Scientist: The target is a DUF1643 domain-containing protein: MVRDRDTDASKGGDASKGGDTEPGRPDLVTRSHVKDGAPSTAVYSPCDGYRYSLTRTWDTGAGRLLYIMLNPSKATEVQNDPTVERCERRARALGFGAFRVTNIFAWRETDPKALRKAPFPTGPDNDAAIAEGLAWADTVIAGWGAHGAHLDRGAQVAALLRASGHEIHHLGLTKDGHPRHPLYIAYAQAPVIWDFSGN

The starting nanobody, numbered sequentially along its chain, is: QWQLVESGGGLVQAGGSLRLSCTASGFDFSEYTLGWYRQTAGNEREWVAFIANADFITYADSVKGRFTISRDNAKNTVYLQMNSLKPEDTAVYYCAARDIETLSRSWGQGTPVTVSS

The predicted pose of the binder on its target:
């Protein structure tokens, strides 16, 4: 439950004194676009180096699907890249009316090797973005792949997801237990509940 | 070309049960994601449950634990078992089928359900 507004502190507003520990969101930049008739929003750091979420809605009467992926690439509120295109089509095929993409790293980067060299790939607001996505979604699919081993971040997010009590799905696990990235997985592949009990 | 026909709606007391059925004529359900929506007067249709295959099922929070969706591909039929019904479940219930490949969605004509207190 990370719903409190702390955004007014940067304009001389009064900061909350208690209960809300998520003050790091007030300077984030939300961009909006209508892509092919579907309202789309994405949330970025002011420096534009991080994208914390991308949401697209085409049917408000249907369920909401959260993806938790590796890191953002070229997709924005205006256009898809190949990964987000697959995510959108999968969400539509499964009967959802909206998707949101969050990531275990919020740093915008197309090359996994370059991601590994980024000094602060997670982003200071990323855990809050994941938590907000969990509260927003009806269904959650994890799909960050084997590169989630970097900085032990995949394991950190998996522990966060386990502790949340939300039901988490994946599209298959790699041999080392990483939830598979959706790019090359058939649309007919059913999401499977992630069993965390084997810890 | 093909139709979805709902049945099983009606009047029921709170706490009661109904089983809705939706049968397709003319087409095979096996390549479709199937679901139920409902609509109250003056509101948009809202999602109730989807089934993509035998293992992937989603429910709206308001019905989770009370409603069960299932499918029988040999009969081209999807079911919604509604237990522990509440007055707020009163709505017209619509069957929907979405082609996995084309993303086209087809609707049934709807079956009214009334839950009296």

Colleague: All structures and binding effects here are computed estimates, untested by experiment.

Scientist: True or false: swapping in F56V and R98K would boost the binder's predicted affinity.

Colleague: False; it goes down. Binder F56, in CDR2, nestles among target L94, F96, T139, H169 and P191, while R98, in CDR3, hydrogen-bonds to target R92's backbone. Both replacements are shorter and may lose reach, but the mutant can't be placed reliably.

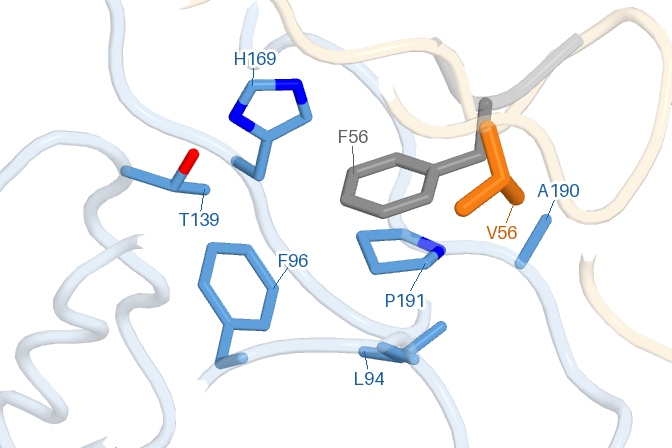
F56V overlaid on the parent's pose near target L94, F96 and P191, with the old side chain gray, the new orange and target residues blue. In every panel, a dashed line is a polar contact in that particular model; the text follows the consensus of the predictions, so the two can differ.

Scientist: Relative to the parent sequence, is the F50L, E101W mutant a tighter or looser binder?

Colleague: Looser, by prediction. Binder F50 lies against target G95, and binder E101's backbone hydrogen-bonds to target R89. Leucine may cover glycine less well than a flat ring does, though the new pose is uncertain and either swap could be responsible.

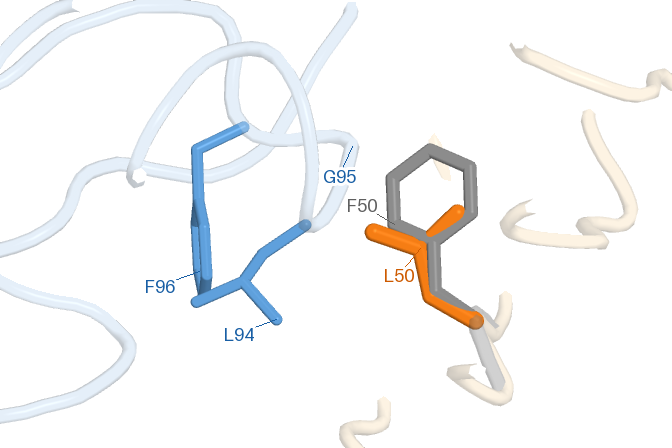
F50L overlaid on the parent's pose, beside target L94, G95 and F96.

Scientist: Does F56S with R98W compromise recognition of the target?

Colleague: Yes, predicted recognition suffers. No dependable pose emerges, but small, polar serine seems ill suited to the largely hydrophobic patch under binder F56. Tryptophan's share can't be separated.

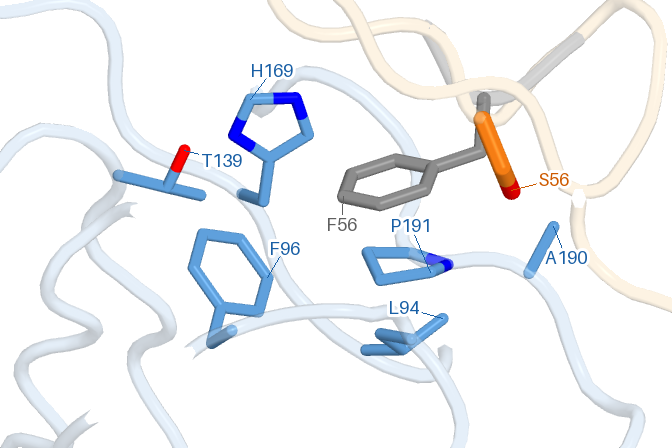
F56S overlaid on the parent's pose, among target L94, F96, H169 and P191.

Scientist: What's the effect of E101Y on binding?

Colleague: Negative, as modeled, with the placement unresolved. Tyrosine could in principle keep the backbone bond to target R89, so that contact doesn't explain it. Perhaps glutamate's charge suits the nearby target arginines, which would also fit the E101W mutant.

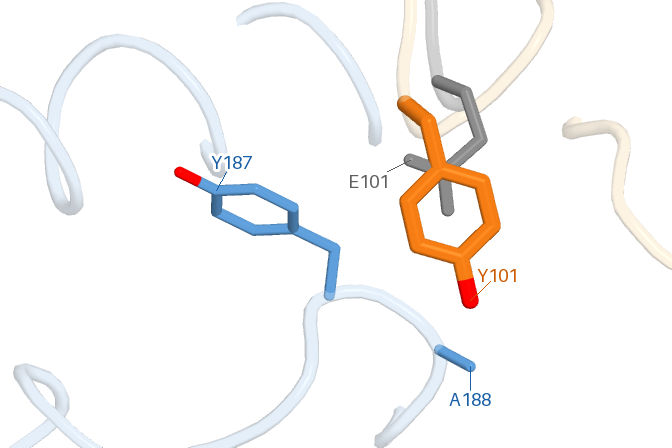
E101Y with target Y187 and A188.

Scientist: True or false: T58N plus I100L would raise affinity.

Colleague: False; expected affinity falls. Binder T58 only grazes target F96 and T139, while binder I100 rests on target Y187. Where their replacements sit is unclear.

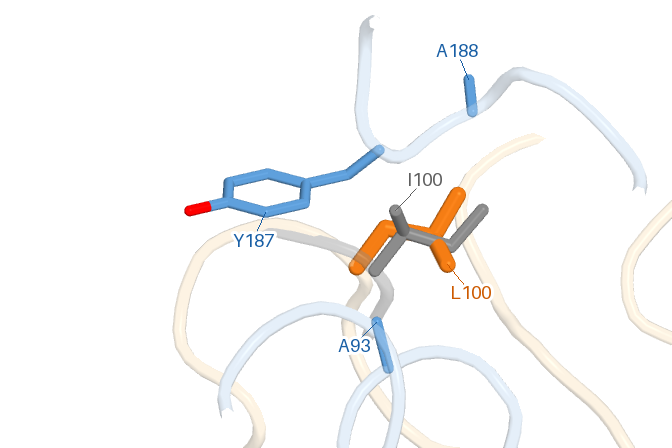
I100L in the double mutant, with target A93, Y187 and A188.

Scientist: And I100L alone: tighter or looser than the parent sequence?

Colleague: Looser in the predictions, so this swap suffices to do harm. Leucine branches farther from the backbone than isoleucine, suggesting that shape matters against target Y187, although there's no trustworthy pose to confirm it.

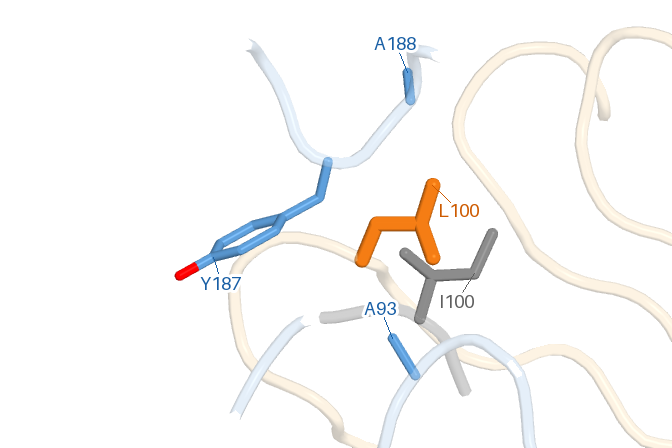
I100L alone, with target A93, Y187 and A188.

Scientist: Does A54P compromise recognition?

Colleague: No, predicted recognition improves, and this mutant becomes the parent sequence. Neither residue keeps a steady hold on the target, so contacts offer no explanation. Proline restricts the backbone and may settle CDR2 into a useful shape.

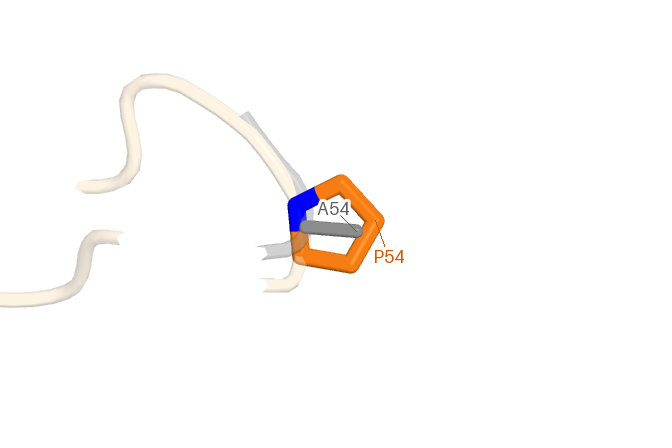
A54P, with no target residue near enough to draw.

Scientist: How do T58R and R105L together affect binding?

Colleague: Positively, by prediction, and both carry forward. Binder R58 leans on target F96, which threonine only brushed, while CDR3's L105 gives up a faint contact with target D59. Binder F50 also gains contact with target L94, and binder D61 no longer sits near the similarly charged target D138. Neither swap can claim sole credit.

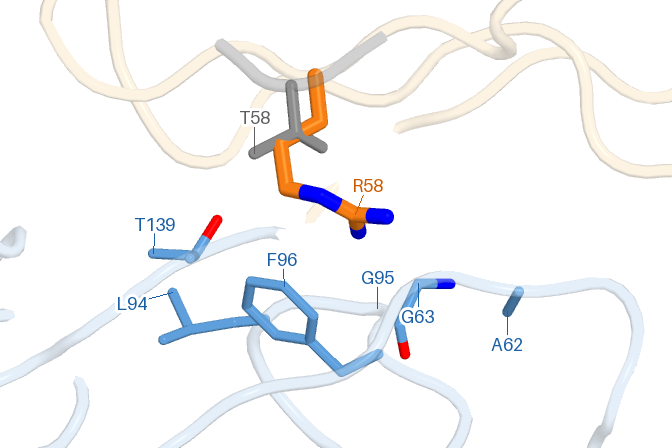
T58R with target L94, G95, F96 and T139.

Scientist: True or false: R98I would boost affinity.

Colleague: True, computed affinity rises sharply, and the swap joins the parent sequence. Binder position 98 loses its hydrogen bond to target R92's backbone, and isoleucine merely skims target R92, A93 and G95. However, binder R58 now hydrogen-bonds to the backbones of target L94 and G95. A compact, uncharged residue may let that arginine settle, so the benefit could be indirect.

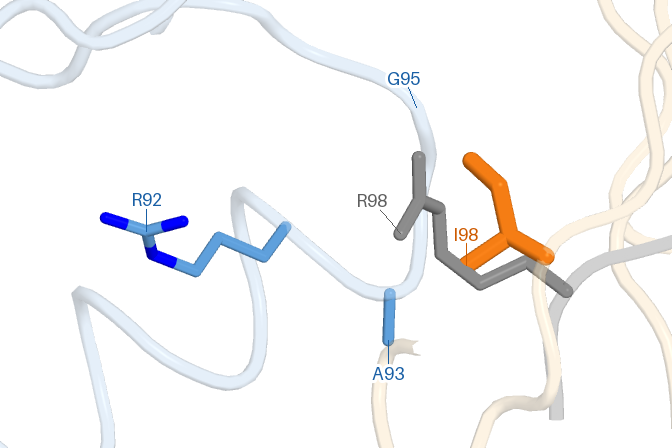
R98I with target R92, A93 and G95.

Scientist: Is the A52L, D55G mutant tighter or looser than that parent sequence?

Colleague: Tighter, as modeled, and both CDR2 swaps stay. Alanine hardly reached target L94, whereas leucine presses against target L94 and A190, plausibly filling a hydrophobic gap. Binder G55 lightly touches target A190 and P191, and binder I100 regains its packing against target Y187. Glycine might help the loop adjust, but its contribution isn't isolated.

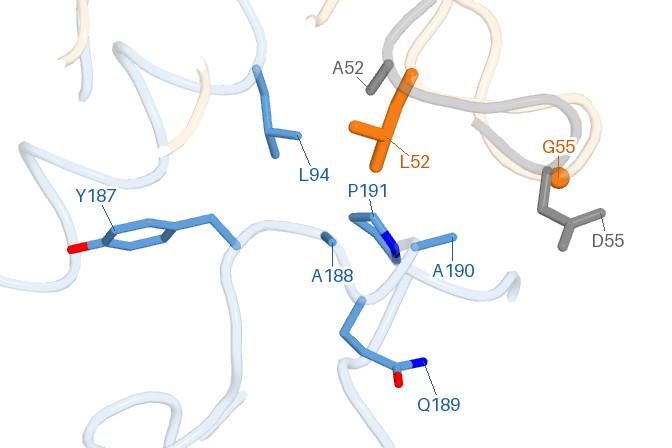
A52L and D55G with target L94, Y187, A190 and P191.

Scientist: Does I100P compromise recognition?

Colleague: Yes, severely, the predictions say. Isoleucine sits against target Y187 and A188, while proline scarcely reaches Y187. Binder L52 also loses its packing against target L94, so proline's constrained backbone may disturb the fit beyond CDR3.

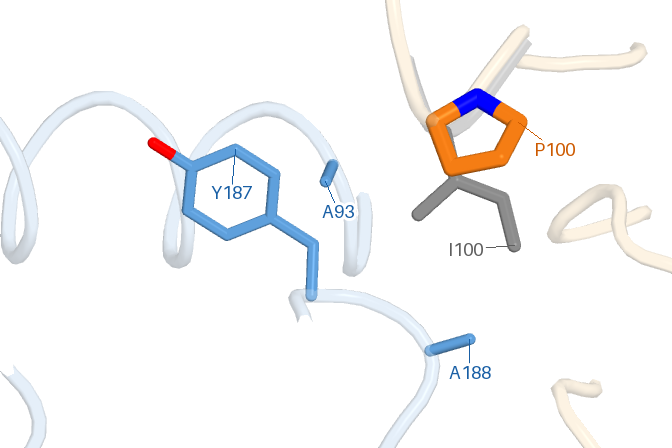
I100P with target A93, Y187 and A188.

Scientist: A verdict on the effect of R58N with L103A?

Colleague: Negative, as computed. Binder N58 keeps contact with target F96 and hydrogen-bonds to target T139, but arginine's bonds to the target backbone disappear. In CDR3, A103 still meets target R92 and A93 but loses R89. The shorter side chains apparently cost more than is gained, even with binder W47 newly packed against target G61.

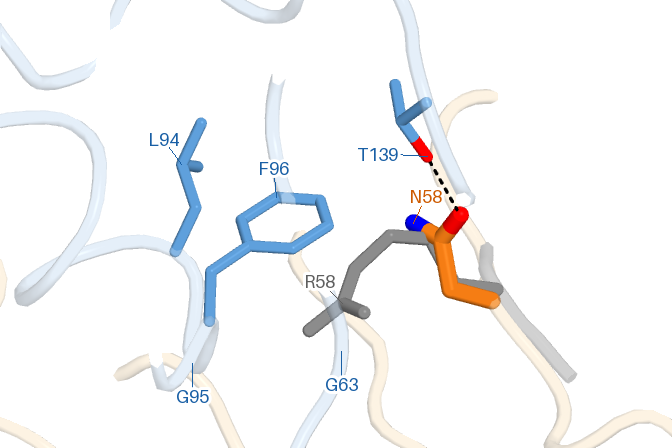
R58N with target L94, G95, F96 and T139.

Scientist: True or false: F56P with I98Y would increase affinity.

Colleague: False; predicted affinity drops steeply. Proline removes the aromatic ring from the target patch around L94 and F96, and tyrosine may crowd target A93, where binder I98 rests. Both explanations are tentative without a reliable pose.

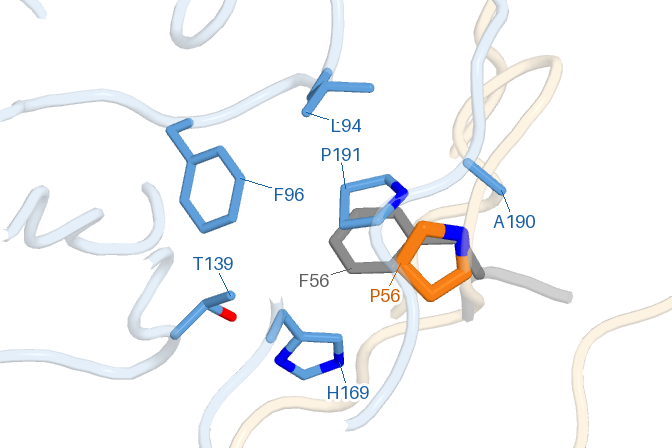
F56P overlaid on the parent's pose, among target L94, F96, H169 and P191.

Scientist: Does N53D make a tighter or looser binder?

Colleague: Neither; expected affinity roughly matches the parent sequence, which keeps N53. This CDR2 asparagine just brushes target A188 and A190, and aspartate only A190. The position seems peripheral enough to tolerate the charge.

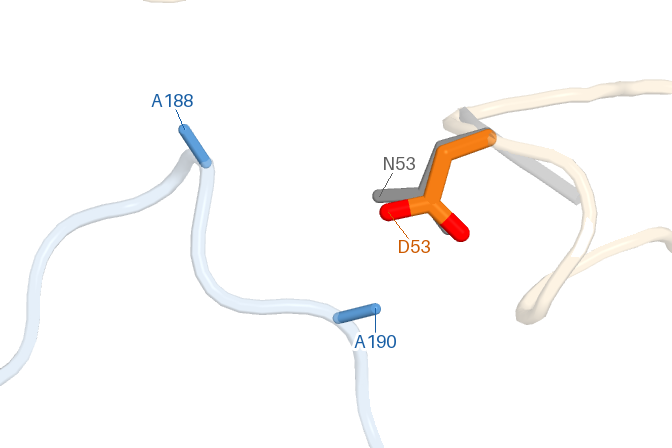
N53D with target A188 and A190.

Scientist: Do T33W and L52W compromise recognition?

Colleague: Yes, modeled recognition is far worse. T33, in CDR1, hydrogen-bonds to target A93's backbone and, like binder L52, lies against target L94. Two tryptophans probably overfill that space, though the mutant's position is uncertain.

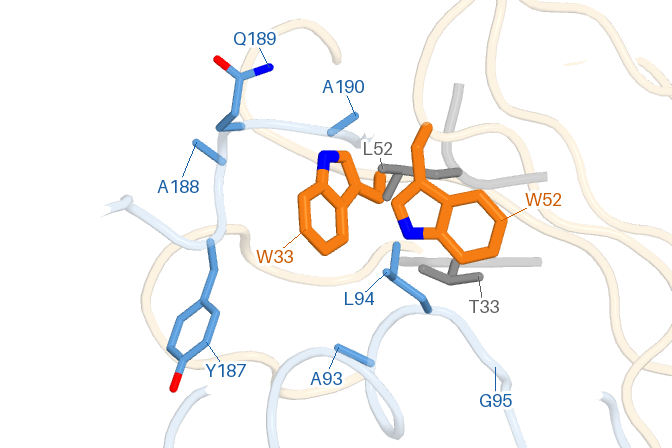
T33W and L52W with target A93, L94 and A190.

Scientist: Which design comes out best overall?

Colleague: The one carrying A52L, A54P, D55G, T58R, R98I and R105L. It has a confidently modeled interface and is predicted to bind far better than the start: QWQLVESGGGLVQAGGSLRLSCTASGFDFSEYTLGWYRQTAGNEREWVAFILNPGFIRYADSVKGRFTISRDNAKNTVYLQMNSLKPEDTAVYYCAAIDIETLSLSWGQGTPVTVSS

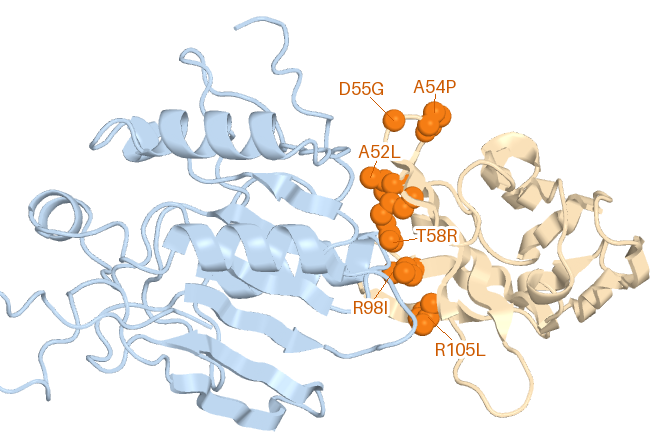
The final complex, with the target pale blue, the binder pale orange and side chains that differ from the start as orange spheres.

Scientist: So what does this target want from a binder?

Colleague: The predictions favor hydrophobic cover around target L94, F96 and A190, with hydrogen bonds to the neighboring backbone. In the binder, that means aromatic F50 and F56, medium-sized L52, small, polar T33 and far-reaching R58, with proline at 54 off the interface.

In CDR3, they favor compact I98 against target A93, beta-branched I100 against target Y187 and A188, and L103 along the target helix bearing R89 and R92, with glutamate kept at 101. Framework Y37, E44 and W47 hydrogen-bond to target D59, T60 and G61 respectively, though no swap probes them.

They disfavor leucine or proline at binder position 100 and tyrosine at 101. Removing the ring at 56, shortening 58 and 103, or putting tryptophans at 33 and 52 also looks costly, though that evidence comes only from paired swaps.